# Editing a nanobody against a DUF86 domain-containing protein

Target, a DUF86 domain-containing protein: MTRDAAVLLDDILESIEKIEEYARGANERDFKSDGLMQDAILRRLELIGEAVKSIPEKTRSENPRVPWREIAGLRDVLIHAYFGVEPERVWKVVKRDLPALKREATRLRDSLKKR

Starting nanobody binder, numbered sequentially along the chain: QVQLVESGGGLVQPGGSLRLSCAASGFDFLLYIMNWVRQPPGKGLEWVSDIEPFWKTTTYVDSVEGRFTIIRDNDKKMVYLQMTSLKTEDTAVYYCAKDRGSRDVSLLDHEGQGTQVTVSS

Co-folded model of the target and the binder:
């Protein structure tokens, strides 16, 4: 069953918000020493990647500044290299890349819901 | 096995242009900030530029800003350095490198032989 792009964007935003909750008050050192936080954040990044794979190609092609392919690839890379993933790589995604994704996902979700 | 293979260097006059290439394999390219570093004759390594994996945001050392452009192709696992307005002080062996994190003073991991850039009249 095909899912609505707005619903998929809501799922992405929910996962980003959970990551923000899990990381609240933490720094890189805290993240590197906390296996539970690492596992929780990695799971949410995987869910974001899965949701991005389901977004219709029309929506993706109309919004080319979003790195859809790279975001979709997170699941495969993180699952495949879980024990080889250095925590600082994940932390950099959380701190550097997710804020921009949140902004773009919010814009797209709101645009789709105006009708 | 991590491999970083640089190419595209050569001899060029001041004001000239070159495009360096780096073919990467053996690691999860999408997870790494990729870098160019260089080693001028008789000197240590110096950082030149980096590019983030997702949004592809770039940064440059001040001396090359506006003259060099770093580019990455995540599908082909390639990094490029487009150099223009070359100066004699750009003469160096250029290496591409992946960021290993903050475990020692050398934050970058370069494995290749590098490619020589010589800027001379």
């Amino acid at each position: 069953m095909t899912r609505d792009a707005a619903v998929l964007l809501d799922d992405i935003l929910e996962s980003i918000e959970k990551i923000e909750e899990y990381a609240r008050g933490a720094n890189e050192r805290d993240f590197k020493s906390d296996g539970l936080m690492q596992d929780a954040i990695l799971r949410r990044l995987e869910l974001i990647g899965e949701a991005v794979k389901s977004i219709p190609e029309k929506t993706r092609s109309e919004n080319p500044r979003v790195p859809w392919r790279e975001i979709a690839g997170l699941r495969d890379v993180l699952i495949h290299a879980y024990f080889g993933v250095e925590p600082e790589r994940v932390w950099k995604v959380v701190k550097r890349d997710l804020p921009a994704l949140k902004r773009e996902a919010t814009r797209l979700r709101d645009s789709l819901k105006k009708r | 096995q991590v491999q970083l293979v640089e190419s595209g260097g050569g001899l060029v006059q001041p004001g000239g242009s070159l495009r360096l290439s780096c073919a990467a394999s053996g690691f999860d390219f999408l997870l790494y900030i990729m870098n160019w570093v260089r080693q001028p004759p008789g000197k240590g390594l110096e950082w030149v530029s980096d590019i983030e994996p997702f949004w592809k945001t770039t940064t440059y050392v001040d001396s090359v800003e506006g003259r060099f452009t770093i580019i990455r192709d995540n599908d082909k696992k390639m990094v490029y350095l487009q150099m223009t307005s070359l100066k004699t002080e750009d003469t160096a062996v250029y290496y591409c490198a992946k960021d290993r994190g903050s475990r020692d003073v050398s934050l970058l991991d370069h494995e290749g032989q590098g490619t020589q850039v010589t800027v001379s009249s």

All structures and binding effects here are computed predictions, not measurements.

1. Do asparagine in place of the binder's Leu30 and tryptophan in place of its Asp99 reduce binding? Result: Yes, predicted binding falls sharply, and the starting design remains the current lead. Leu30, in the first binding loop (CDR1), rests against target Glu70 and Val77, while Asp99, in CDR3, makes a backbone hydrogen bond with target Arg89. The mutant cannot be placed reliably on the target; lost nonpolar contact, added bulk or both could be responsible.

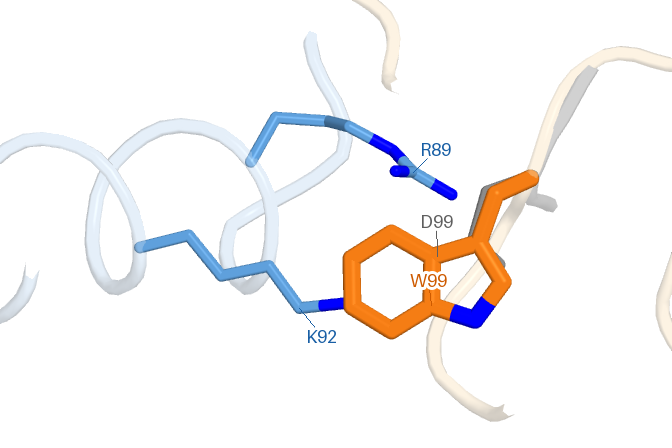
Tryptophan in place of Asp99, overlaid on the earlier pose near target Arg89 and Lys92, with the old side chain gray, the new one orange and target residues blue. The close-ups each come from a single predicted structure, whose polar contacts are dashed; only those that persist from model to model count as bonds in the text.

2. Do lysine in place of Ser102 and asparagine in place of Arg103 make the association less stable? Result: No, modelled stability is about the same, and neither edit is kept. These CDR3 positions make no lasting contact before or after, although binder Pro53 now meets target Arg96.

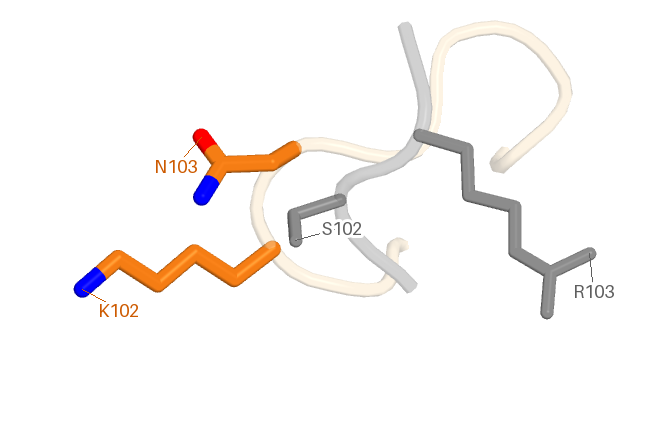
Lysine in place of Ser102 and asparagine in place of Arg103, with the old binder overlaid on the new pose.

3. Proline in place of Asp28 and phenylalanine in place of Trp55: good idea or bad idea for binding? Result: Good idea; predicted affinity rises, and this mutant becomes the current lead. Binder position 28 shifts its contact from target Val77 to Ala81. In CDR2, the smaller ring at 55 keeps target Pro67, Ala100 and Leu101 but gives up Val66, Asp97 and Glu104. Proline may help by stiffening CDR1, though the edits' effects cannot be separated.

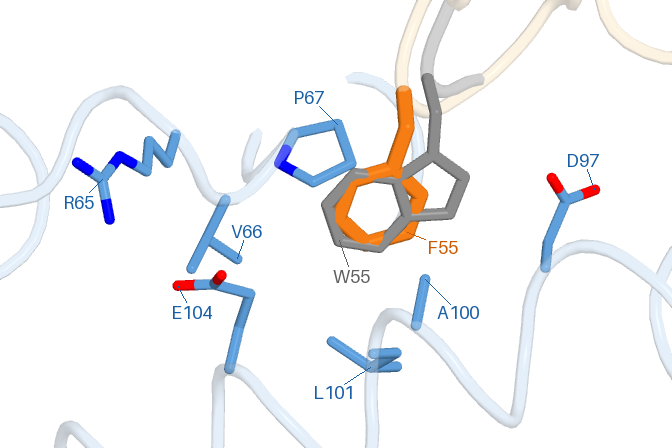
Phenylalanine in place of Trp55, near target Val66, Pro67, Asp97, Ala100, Leu101 and Glu104.

4. Do tyrosine in place of Leu30 and serine in place of Leu31 weaken binding? Result: Yes, computed binding is far weaker, so both are dropped. In the current lead both leucines lean on target Val77, with Leu30 also reaching target Glu70 and Leu31 target Arg89. The mutant has no dependable bound structure. A bulky ring and a small polar side chain may cover this patch poorly.

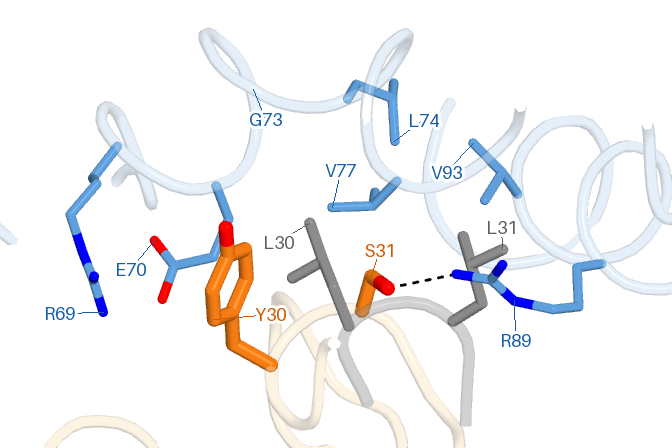
Tyrosine in place of Leu30 and serine in place of Leu31, near target Glu70, Val77 and Arg89.

5. Do tryptophan in place of Leu31 and tyrosine in place of Ile33 destabilize the association? Result: Yes, it is predicted to be much less stable, and the current lead stands. Leu31 lies against target Val77 and Arg89, and Ile33 against target Arg96. With aromatic rings at both CDR1 positions, no convincing binding arrangement emerges, perhaps because there is too little room.

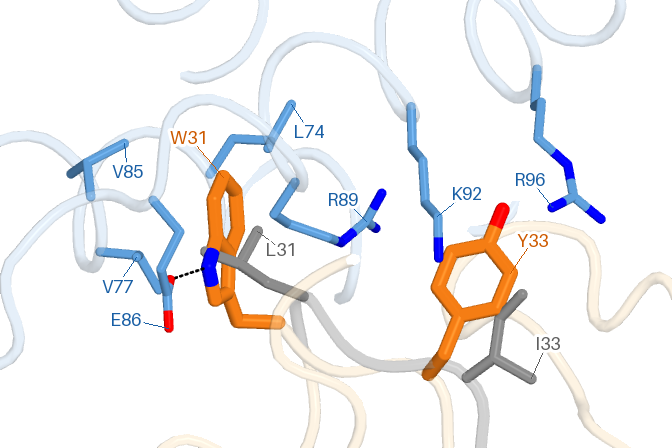
Tryptophan in place of Leu31 and tyrosine in place of Ile33, near target Val77, Arg89 and Arg96.

6. Valine in place of Leu31: good idea or bad idea? Result: Bad idea; predicted binding drops steeply, and leucine stays. This edit alone leaves the binder without a trustworthy placement. Valine is still nonpolar, but it is shorter and branches nearer the backbone, which suggests that fitting against target Val77 and Arg89 takes leucine's reach and shape.

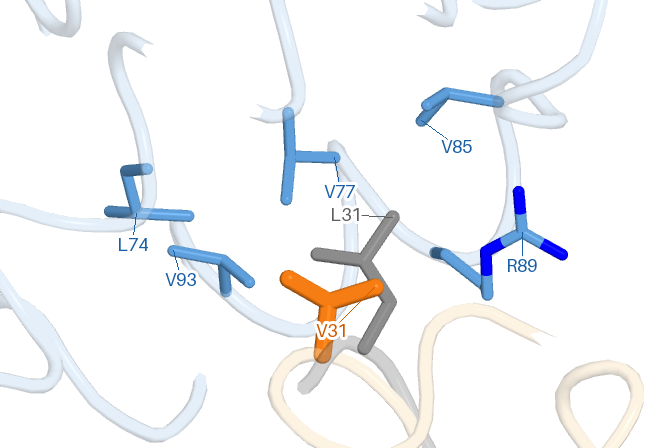
Valine in place of Leu31, near target Leu74, Val77, Val85, Arg89 and Val93.

7. Does aspartate in place of Ile33 reduce binding? Result: No, it increases predicted binding, and the mutant becomes the current lead. Isoleucine only rests against target Arg96, whereas aspartate forms a salt bridge with it. Pairing that arginine's positive charge with a negative one is the likely source of the gain.

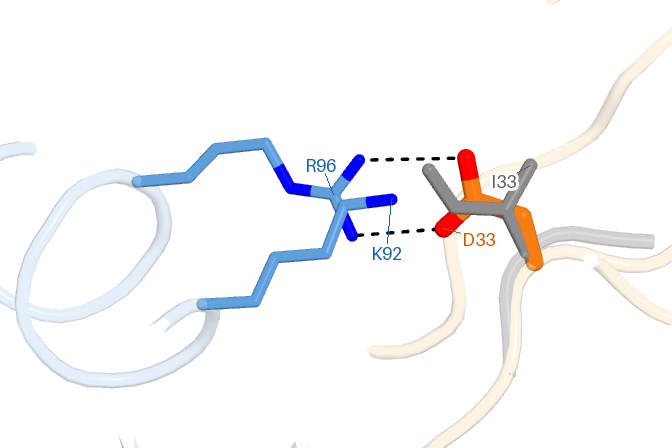
Aspartate in place of Ile33, near target Lys92 and Arg96.

8. Do isoleucine in place of Phe54, tryptophan in place of Phe55 and glycine in place of Ser102 make the association less stable? Result: No, the modelled association becomes more stable, and all three join the current lead. Ile54 keeps target Glu70, Leu74, Val93 and Asp97, trading Ile71 for Pro67. The returning Trp55 regains target Val66, Asp97 and Glu104 and hydrogen bonds to the Asp97 backbone, which phenylalanine's ring cannot do. Position 102 still makes no lasting contact, so the CDR2 edits probably matter more, though neither is tested alone.

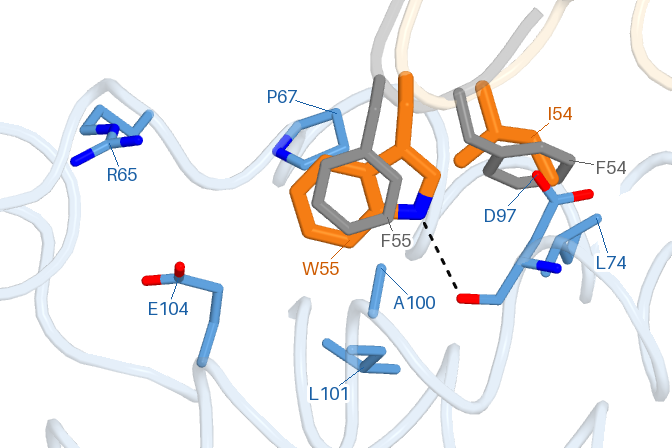
Isoleucine in place of Phe54 and tryptophan in place of Phe55, near target Pro67, Leu74, Asp97, Leu101 and Glu104.

9. Lysine in place of Arg100 and alanine in place of Ser106: good or bad for binding? Result: Neither, really. Predicted binding holds steady, and the current lead is unchanged. Neither original CDR3 residue engages the target consistently. Binder Lys100 keeps the positive charge and only grazes target Arg89, while binder Ala106 finds no regular partner.

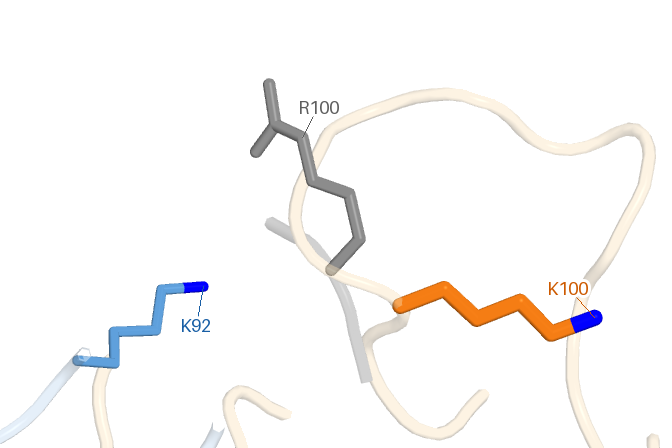
Lysine in place of Arg100, near target Lys92.

10. Do asparagine in place of Leu30 and isoleucine in place of Pro53 reduce binding? Result: Yes, computed binding falls greatly, and neither is kept. Leu30 spans target Glu70, Gly73, Leu74 and Val77, but the polar asparagine retains only Val77. Ile53, like proline, merely brushes the target. Binder Leu31 also loses target Val85, and binder Asn74 its hydrogen bond to target Glu70. These losses seem to outweigh a new hydrogen bond from binder Tyr32 to target Glu86 and a salt bridge from binder Asp33 to target Lys92.

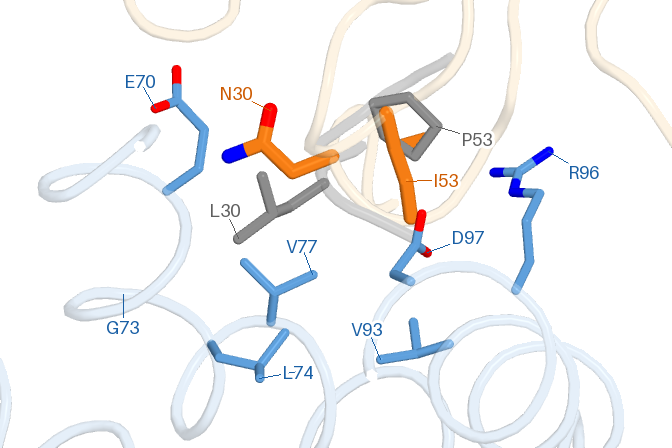
Asparagine in place of Leu30 and isoleucine in place of Pro53, near target Glu70, Gly73, Leu74, Val77 and Arg96.

11. Do serine in place of Glu52, glycine in place of Trp55 and valine in place of Thr57 destabilize the association? Result: Yes, predicted stability is far lower, and the mutant is set aside. Glycine has no side chain to fill tryptophan's site and only skims target Asp97. Ser52 trades a salt bridge with target Arg96 for a hydrogen bond to Asp97, and binder Lys56 and Asn74 let go of target Glu70. New contacts, including those of binder Val57 and Asp50 with target Arg96, apparently cannot compensate.

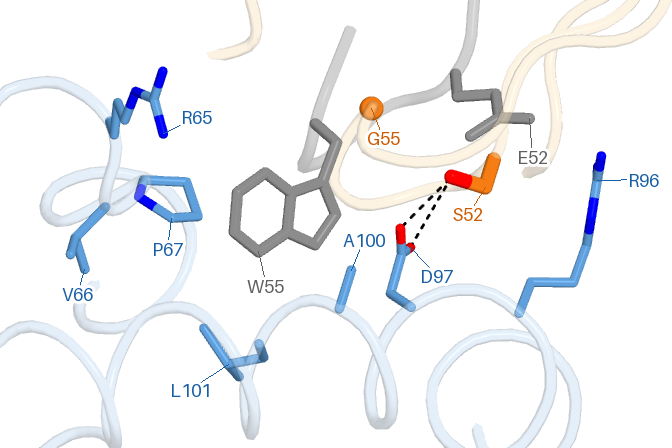
Serine in place of Glu52 and glycine in place of Trp55, near target Pro67, Arg96, Asp97 and Leu101.

12. Tryptophan in place of Pro53: good idea or bad idea? Result: Bad idea; modelled binding drops, and proline stays. Proline only lightly meets target Glu70 and Arg96, while tryptophan presses against target Glu70, Leu74 and Val93 and hydrogen bonds to Asp97. Binder Pro28 and Tyr32 gain contacts too. However, binder Leu30 and Ile54 both lose target Leu74, and Ile54 loses target Val93, so the ring may be displacing better-fitting neighbors.

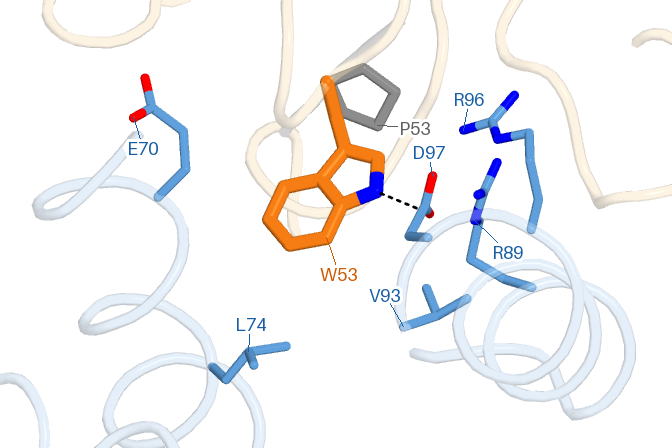
Tryptophan in place of Pro53, near target Glu70, Leu74, Val93 and Asp97.

13. Do phenylalanine in place of Tyr32, aspartate in place of Pro53 and serine in place of Asp99 weaken binding? Result: Yes, predicted binding is much weaker, and none is carried forward. Phe32 loses tyrosine's contact with target Arg89 and just grazes Glu86, while position 99 stays marginal. Asp53 forms salt bridges with target Lys92 and Arg96 but sits near the negative Asp97, and binder Ile54 loses target Val93. Repulsion and lost packing may outweigh the new charge pairs.

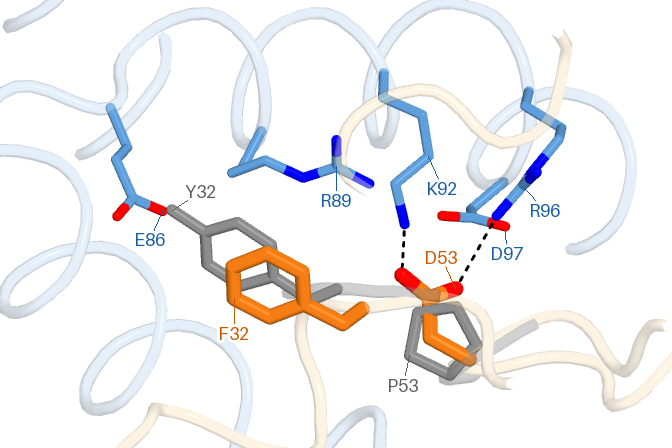
Phenylalanine in place of Tyr32 and aspartate in place of Pro53, near target Glu86, Arg89, Lys92, Arg96 and Asp97.

14. Does arginine in place of Ile54 make the association less stable? Result: Yes, it is computed to be far less stable, so isoleucine stays. Arginine gains a salt bridge with target Asp97 but loses Pro67 and Val93, and the hydrogen bond from binder Trp55 moves from that aspartate's backbone to its side chain. Burying a charge beside target Leu74 probably costs more than the salt bridge repays.

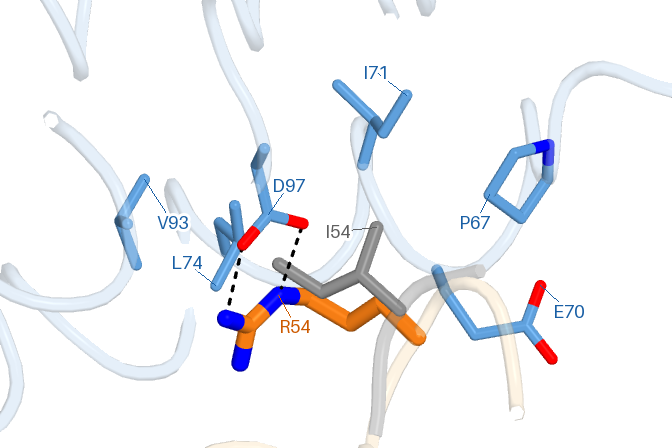
Arginine in place of Ile54, near target Pro67, Glu70, Leu74, Val93 and Asp97.

15. Serine in place of Trp55 and histidine in place of Lys56: good or bad for binding? Result: Bad; expected affinity drops, and the current lead stands. Serine leaves only a faint contact with target Asp97 where tryptophan supplies broad packing and a hydrogen bond. Histidine, usually uncharged, loses lysine's salt bridge with target Glu70. Either loss could explain the decline.

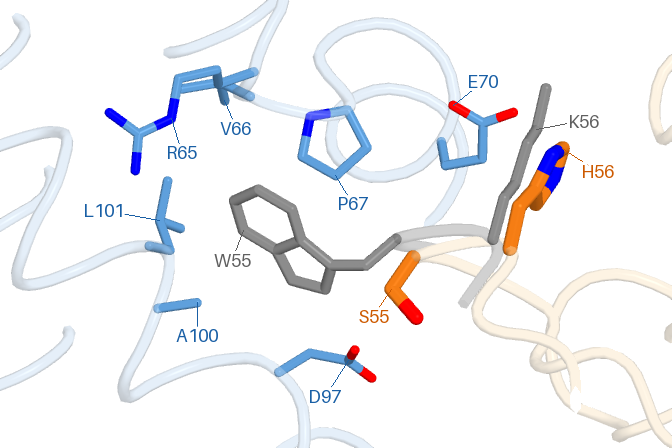
Serine in place of Trp55 and histidine in place of Lys56, near target Pro67, Glu70, Asp97 and Leu101.

16. Does alanine in place of Ser106, on its own, reduce binding? Result: No, predicted binding holds, and the edit is not adopted. Neither side chain stays in contact with the target, so removing the hydroxyl presumably changes little at the interface.

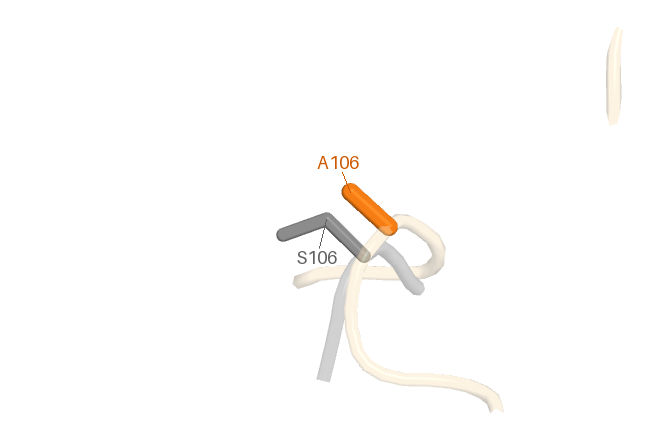
Alanine in place of Ser106, with no target residue close enough to show.

17. Do tyrosine in place of Glu52 and leucine in place of Ile54 destabilize the association? Result: Yes, modelled stability falls, and both are dropped. Tyrosine removes a negative charge near target Asp97 and still lies against Arg96, but forfeits the salt bridge. Leucine, branched differently from isoleucine, misses target Pro67 and Val93. New links from binder Tyr32 to target Glu86 and binder Asp33 to target Lys92 appear insufficient to offset this.

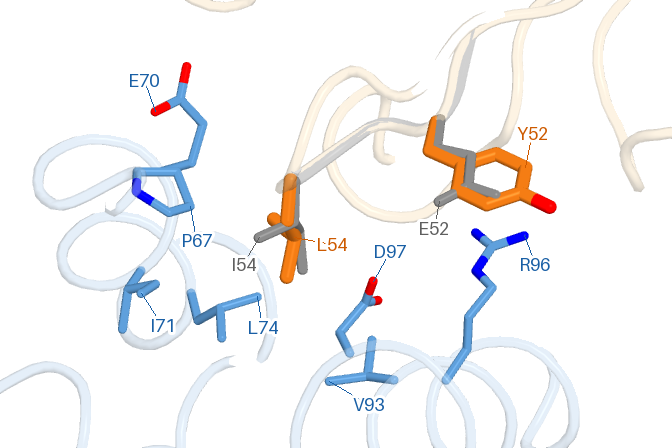
Tyrosine in place of Glu52 and leucine in place of Ile54, near target Pro67, Val93, Arg96 and Asp97.

18. Glutamine in place of Leu30 and tyrosine in place of Asp33: good idea or bad idea? Result: Bad idea; predicted binding plunges, and neither is kept. The edits remove both the leucine covering target Glu70, Gly73, Leu74 and Val77 and the charge that pairs with target Arg96. The mutant has no reliable bound arrangement, so its contacts cannot show which matters more.

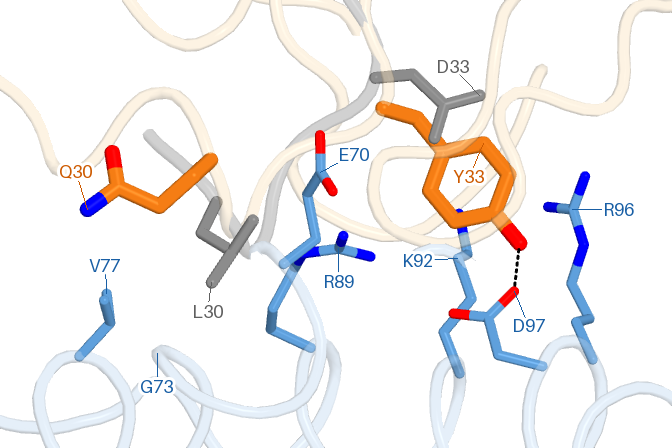
Glutamine in place of Leu30 and tyrosine in place of Asp33, near target Glu70, Gly73, Val77 and Arg96.

The best design overall is mutant 8: QVQLVESGGGLVQPGGSLRLSCAASGFPFLLYDMNWVRQPPGKGLEWVSDIEPIWKTTTYVDSVEGRFTIIRDNDKKMVYLQMTSLKTEDTAVYYCAKDRGGRDVSLLDHEGQGTQVTVSS

It differs from the start by Pro28, Asp33, Ile54 and Gly102. It is predicted to bind far better, with moderate confidence in the modelled interface.

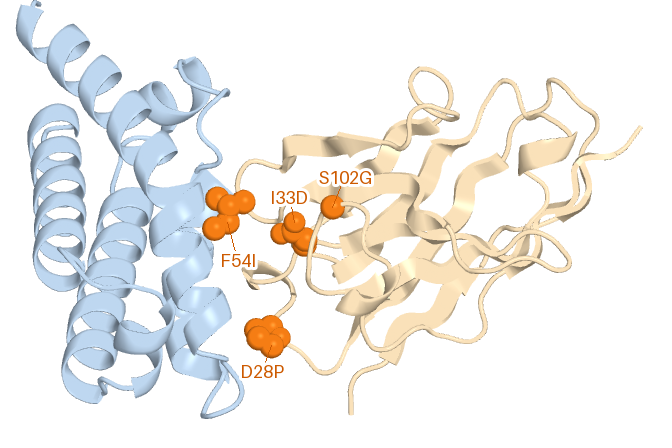
The whole final complex, with the target pale blue, the binder pale orange and side chains that differ from the start as orange spheres.

The predictions favor closely fitting nonpolar side chains in CDR1 and CDR2. Binder Leu30 and Leu31 cover the patch around target Val77, with binder Tyr32 against target Arg89. Binder Ile54 reaches target Pro67, Leu74 and Val93, and the large ring of binder Trp55 spans target Val66, Pro67, Ala100 and Leu101 while hydrogen bonding to the Asp97 backbone.

Around this core, they favor complementary polar groups: acidic binder residues at 33 and 52 for target Arg96, binder Lys56 and Asn74 for target Glu70, and binder Asp75 for target Arg69, although positions 74 and 75 are never varied. They disfavor shortening Leu31, a bulky ring at 53 and arginine at 54. Mutants with polar residues at 30 or small ones at 55 also fare poorly, though always alongside other edits, while the edits at binder positions 100, 102, 103 and 106 show no benefit of their own.